# Nanobody mutants against solanesyl diphosphate synthase

Target, solanesyl diphosphate synthase from Oscillatoriales (possibly a single domain): MSAELAEDLYKYGRNIGLAFQIVDDILDFTGSTESLGKPAASDLKSGNLTAPTLFALAEKPFLETLIDREFAQDGDLEQAIALIQESSGIEKSRELAIHHAQVAVEHIKQLPPSESRQALVELGDYVVSRIY

Starting nanobody (VHH): QVQLQESGGGLVQPGGSLRLSCAASGTTSGLNNMGWYRQAPGKERELVASIILGEVLTYAESVEGRFTISRDNVKNTLYLQMNSLKPEDTAMYYCRDFRSKSWGQGTQVTVSS

The site is mostly helical. The nanobody initially covers a hydrophobic patch (target Ile22, Leu54, Phe55, Leu57 and Leu96) and forms salt bridges to target Arg14 and Glu64. Numbering is sequential along each chain, not an antibody scheme.

All structures and effects here are computed, and none is confirmed by experiment. Each mutant is built on and compared with the template, the best design so far.

## Asn33Trp

Asn33, in CDR1, rests against target Leu54. Probably, Asn33Trp leaves the binder holding the target less tightly in the model. The indole adds target Thr50 and Ala51, but the pose shifts and CDR2 loses contact with target Phe55, suggesting that the ring is too bulky here.

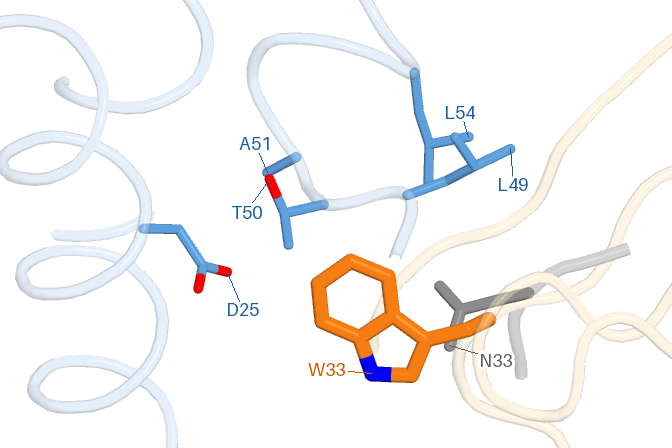
Asn33Trp beside target Thr50, Ala51 and Leu54, with the old side chain gray, the new one orange and target residues blue. Throughout, dashed lines are the polar contacts of just the one model drawn; only those that persist from model to model count as bonds in the text.

## Glu55His + Thr58Met

In CDR2, Glu55 forms a salt bridge with target Arg14, and Thr58 grazes target Phe55 and Ala58. This mutant is predicted to perform far worse than the template. No reliable pose emerges. Losing the charge pair or lengthening residue 58 could each be responsible.

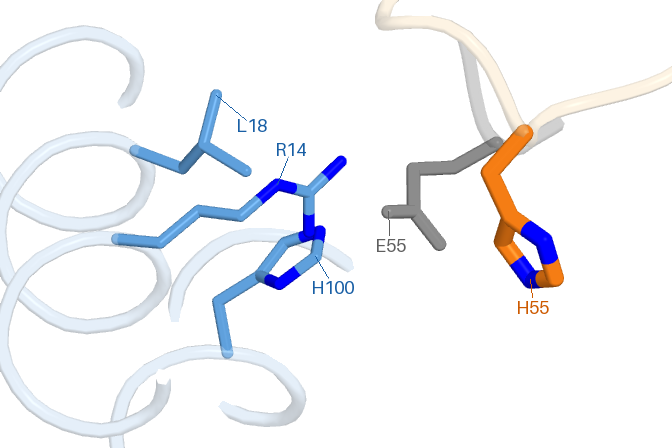
Glu55His, overlaid on the template's pose, near target Arg14, Leu18 and His100.

## Leu53Phe

Leu53, in CDR2, touches target Ile22. The Leu53Phe mutant is expected to gain affinity, and it becomes the template. The ring keeps that contact and adds target Gln21, Ala51 and Leu96. It likely fills this largely hydrophobic recess better, outweighing a lost hydrogen bond from binder Lys101 to the backbone of target Gly47.

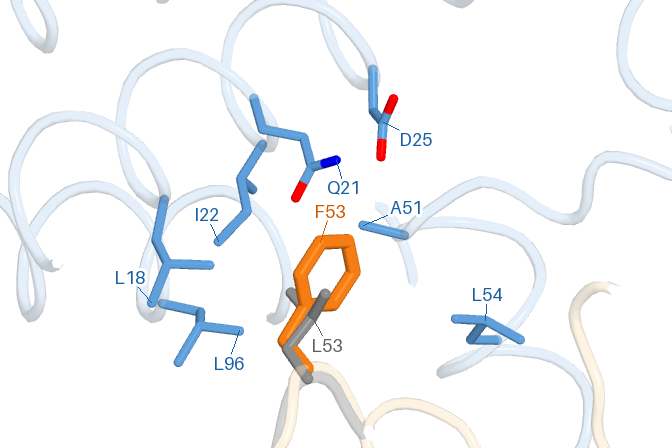
Leu53Phe among target Gln21, Ile22, Ala51 and Leu96.

## Arg96Tyr + Phe98Asp

In CDR3, Arg96 pairs with target Glu64, while Phe98 lies against target Leu49 and Leu54. The pair probably leaves the binder with a far weaker predicted hold. The model finds no dependable pose. A salt bridge is removed and a carboxylate replaces a ring beside leucines, and either could be costly.

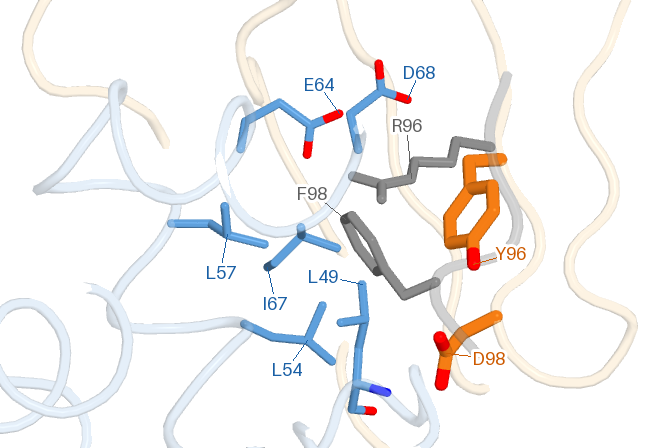
Arg96Tyr + Phe98Asp near target Leu49, Leu54, Glu64 and Asp68.

## Arg99Leu

Arg99, in CDR3, only skims target Asp25, Asn48 and Leu49. The mutant is predicted to outperform the template and replaces it. Leucine itself merely brushes target Leu49, so its contacts explain little. The benefit may be indirect: binder Lys101 regains its hydrogen bond, and binder Arg71 no longer sits close to the like-charged target Arg14.

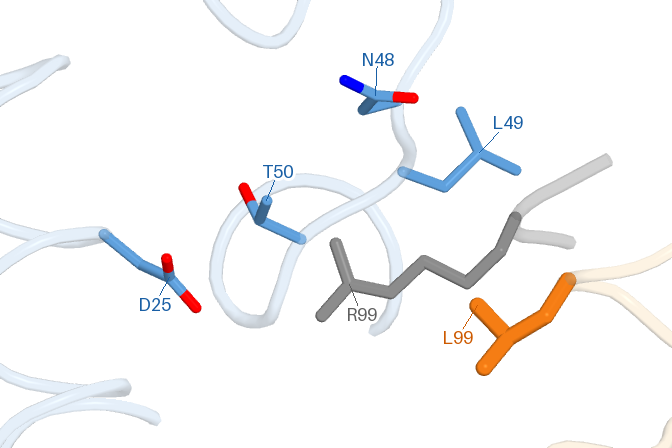
Arg99Leu near target Asp25, Asn48 and Leu49.

## Glu55His

Binder Glu55 now lies against target Leu96 and hydrogen-bonds to target His100. Glu55His is expected to lose affinity. Histidine keeps the bond but not the Leu96 contact, and may be a poorer partner for His100 than a carboxylate. The milder loss hints that Met58 contributed to the earlier double mutant's result, although the templates differ.

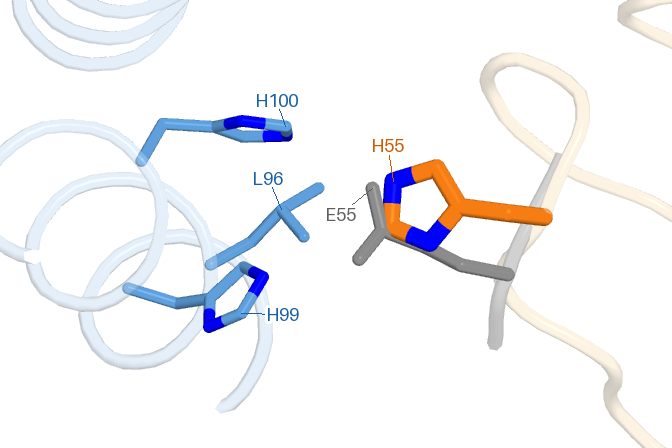
Glu55His beside target Leu96, His99 and His100.

## Phe53Leu + Thr58Leu

Binder Phe53 contacts target Ile22, Ala51 and Leu96, and binder Thr58 touches target Ala58. Together, the mutations are predicted to loosen binding greatly. In a shifted pose, Leu53 moves to target Leu18 and Gln21, Leu58 meets target Leu54 and Phe55, and binder Glu55 loses its hydrogen bond. Giving up the ring probably hurts, but the share due to Leu58 is unknown.

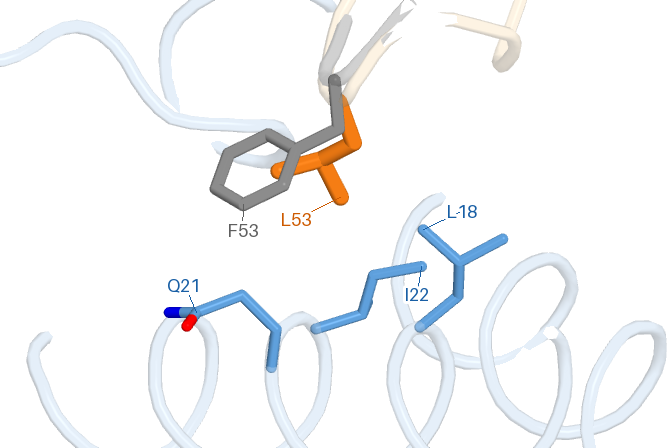
Phe53Leu, with the old binder overlaid on the new pose, near target Leu18, Gln21 and Ile22.

## Val56Ile

Val56, in CDR2, sits against target Phe55 and Leu96. The mutant performs worse than the template in the prediction. Isoleucine reaches the same partners, while binder Glu55 slips off target Leu96. Valine may already fill the available space.

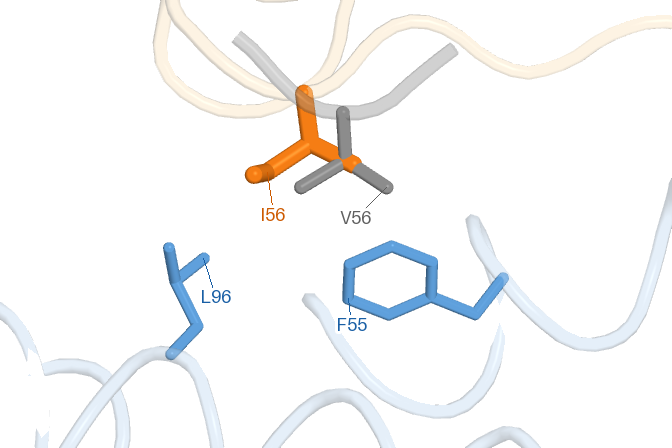
Val56Ile against target Phe55 and Leu96.

## Glu55Ile

Binder Glu55 touches target Leu96 and bonds to target His100. The Glu55Ile mutant is expected to lose affinity. Isoleucine cannot form that hydrogen bond and only grazes target Leu96, His99 and His100. Glutamate's combination of reach and a polar tip seems to suit this edge of the patch.

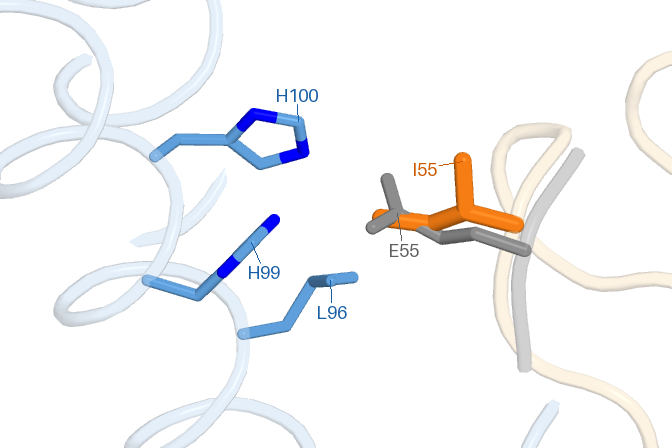
Glu55Ile near target Leu96, His99 and His100.

## Ile52Leu + Val56Met

In CDR2, Ile52 covers target Leu54 and Phe55, and Val56 covers target Phe55 and Leu96. Modelled binding is much weaker with this pair. Leu52 keeps only Leu54, while Met56 stretches across target Leu18, Ile22 and Leu96. Both leave target Phe55, and binder Phe53 and Glu55 also lose contacts, suggesting that shape matters here as well as hydrophobicity.

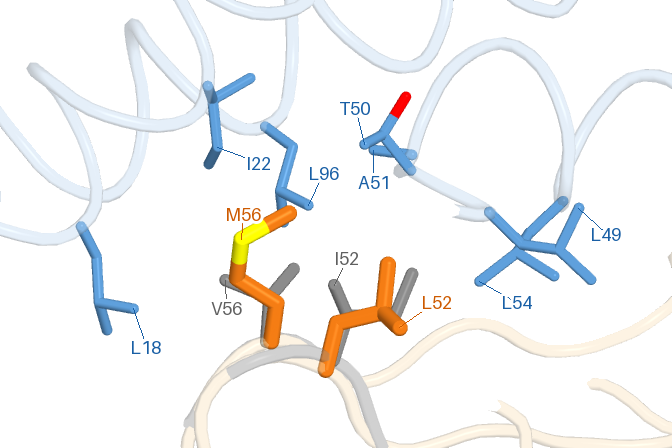
Ile52Leu + Val56Met, with the old binder overlaid on the new pose, near target Leu18, Ile22, Leu54 and Leu96.

## Asn33Lys + Arg96Asn

Binder Asn33 touches target Leu54, and binder Arg96 now bridges target Glu64 and Asp68. The mutant is predicted to fare far worse than the template. It has no trustworthy pose. Asparagine cannot replace the salt bridges, and lysine brings charge toward a hydrophobic surface, so both are plausible causes.

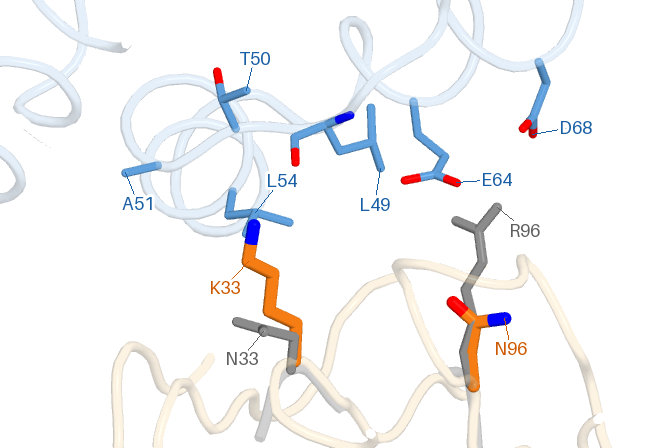
Asn33Lys + Arg96Asn, overlaid on the template's pose, near target Leu54, Glu64 and Asp68.

## Phe98Val + Lys101Tyr

In CDR3, Phe98 lies on target Leu54 and Leu57, and Lys101 bonds to the backbone of target Gly47. The mutant is expected to gain affinity, and both mutations are carried forward. The pose shifts, placing Val98 on target Leu57 and Ala58, and Tyr101 on target Leu57 and Glu64. Binder Tyr37, in the framework, moves its hydrogen bond from target Glu64 to the Ala58 backbone. The smaller valine may make room for the tyrosine.

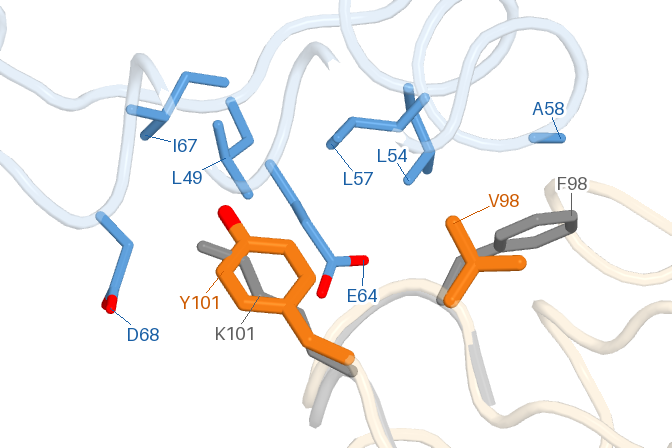
Phe98Val + Lys101Tyr, with the old binder overlaid on the new pose, near target Leu57, Ala58 and Glu64.

## Ile52Thr + Val56Ile

Binder Ile52 spans target Leu54, Phe55 and Ala58, while binder Val56 touches target Phe55 and Leu96. These mutations probably leave predicted binding far weaker. No convincing pose is found. Val56Ile alone cost less on an earlier template, which casts suspicion on the smaller, polar threonine in the middle of the hydrophobic patch.

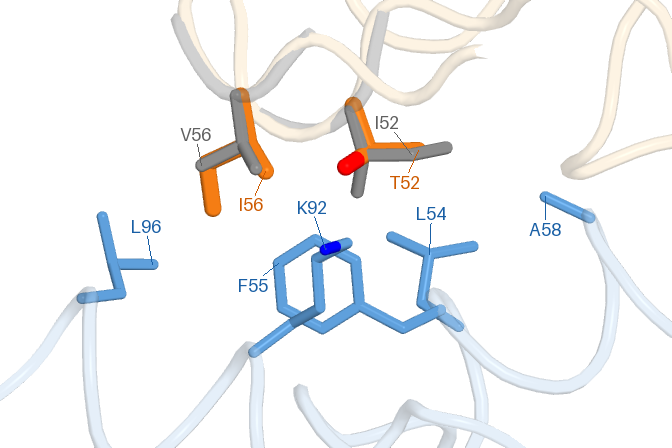
Ile52Thr + Val56Ile, overlaid on the template's pose, near target Leu54, Phe55, Ala58 and Leu96.

## Val98Phe

Binder Val98 touches target Leu57 and Ala58. The mutant performs far worse than the template in the model. Phenylalanine returns to target Leu54 and Leu57, the pose shifts, and binder Tyr37 and Ile52 leave target Ala58. Since earlier templates carried Phe98 alongside Lys101, the problem is likely its pairing with Tyr101.

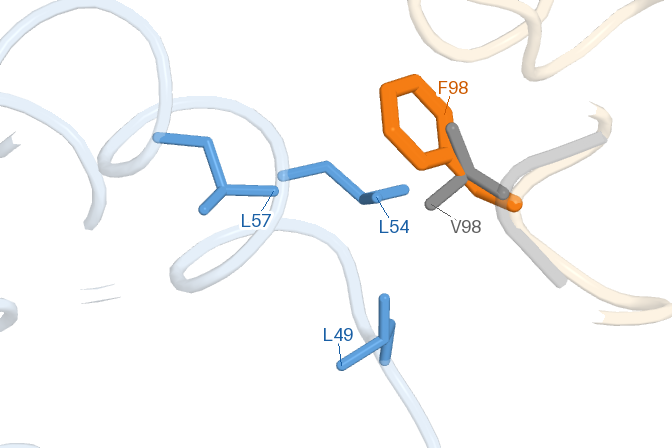
Val98Phe, with the old binder overlaid on the new pose, near target Leu49, Leu54 and Leu57.

## Val98Trp + Tyr101Leu

Binder Val98 meets target Leu57 and Ala58, and binder Tyr101 meets target Leu57 and Glu64. This mutant is predicted to gain affinity and becomes the template. Trp98 covers target Leu54 and Leu57, Leu101 reaches target Ile67, and binder Tyr37 bonds to target Glu64 again. A large ring at 98 may work when 101 is smaller than tyrosine, though neither mutation is tested alone.

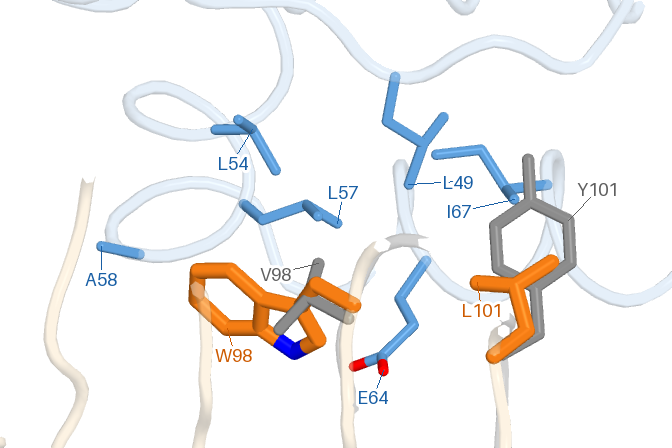
Val98Trp + Tyr101Leu, with the old binder overlaid on the new pose, near target Leu54, Leu57 and Ile67.

## Arg96Phe

Binder Arg96 forms salt bridges with target Glu64 and Asp68. Arg96Phe is predicted to loosen binding drastically. The nanobody adopts a different pose, in which Phe96 has no stable target contact. This single mutation supports the idea that the charge pairing anchors the binder, consistent with both double mutants that replaced Arg96.

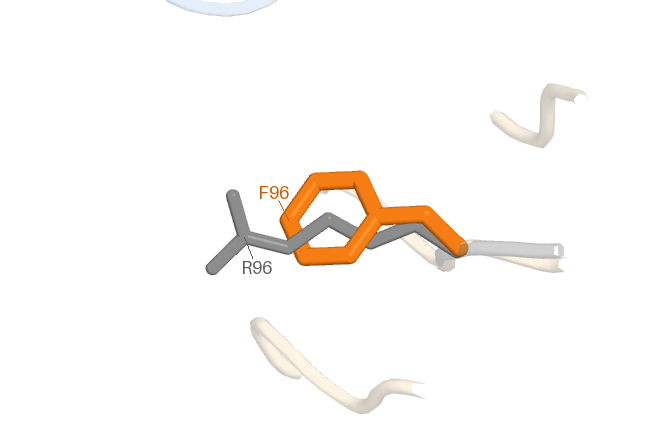
Arg96Phe, with the old binder overlaid on the new pose and no target residue near enough to show.

## Leu99Gly

Binder Leu99 now touches target Leu54. The mutant is predicted to perform on par with the template, which is retained. Glycine barely reaches target Gly47, while binder Leu101 picks up target Leu49. The leucine side chain seems dispensable, so the earlier gain at 99 may have come from removing arginine.

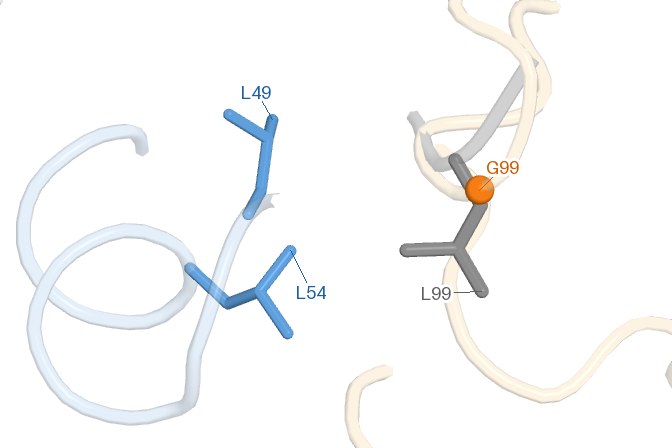
Leu99Gly near target Leu49 and Leu54.

## Trp98Lys

Binder Trp98 covers target Leu54 and Leu57. The Trp98Lys mutant is expected to lose much of its affinity. Lysine retains only Leu54, and binder Glu55 comes away from target Leu96. A thin, charged chain is probably a poor cover for these leucines.

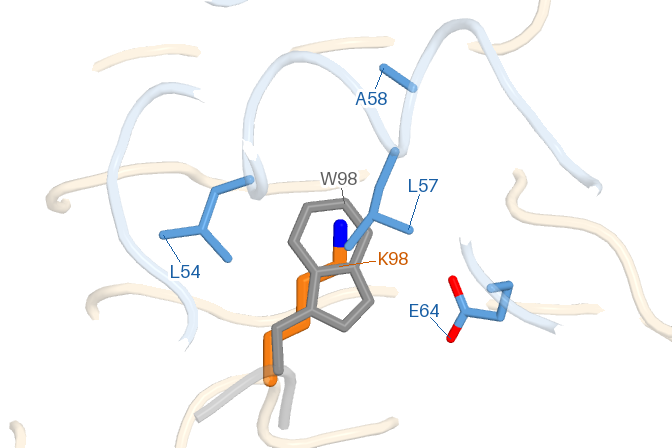
Trp98Lys near target Leu54, Leu57, Ala58 and Glu64.

## Final design

The best design carries Leu53Phe + Phe98Trp + Arg99Leu + Lys101Leu. Its interface is modelled with confidence, and it is predicted to bind far better than the starting nanobody.

Final sequence: QVQLQESGGGLVQPGGSLRLSCAASGTTSGLNNMGWYRQAPGKERELVASIIFGEVLTYAESVEGRFTISRDNVKNTLYLQMNSLKPEDTAMYYCRDWLSLSWGQGTQVTVSS

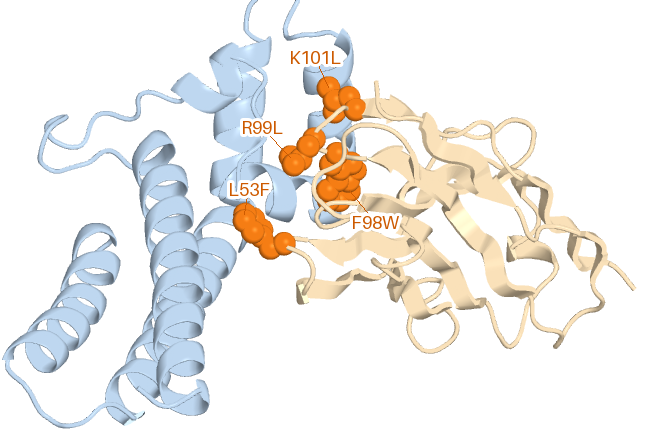
The final complex, with the target pale blue, the binder pale orange and side chains that differ from the start as orange spheres.

## What the target wants from a binder

The predictions favor closely fitted hydrophobic side chains over the central patch. In CDR2, that means Phe53 against target Ile22, Ala51, Leu54 and Leu96, with the β-branched Ile52 and Val56 on target Phe55. In CDR3, positions 98 and 101 are best chosen together, and the leading pair is Trp98 over target Leu54 and Leu57 with Leu101 on target Ile67.

Around the patch, the predictions favor specific polar partners: binder Arg96 for target Glu64 and Asp68, binder Tyr37 for target Glu64, and binder Glu55 for target His100. Binder position 99 accepts leucine or glycine.

They disfavor replacing the binder's Arg96 or Glu55, putting charge at 98, keeping arginine at 99, combining Phe98 with Tyr101, and adding bulk at 33 or 56. Larger residues at 58 and substitutes for Ile52 are also suspect, although they appear only in double mutants.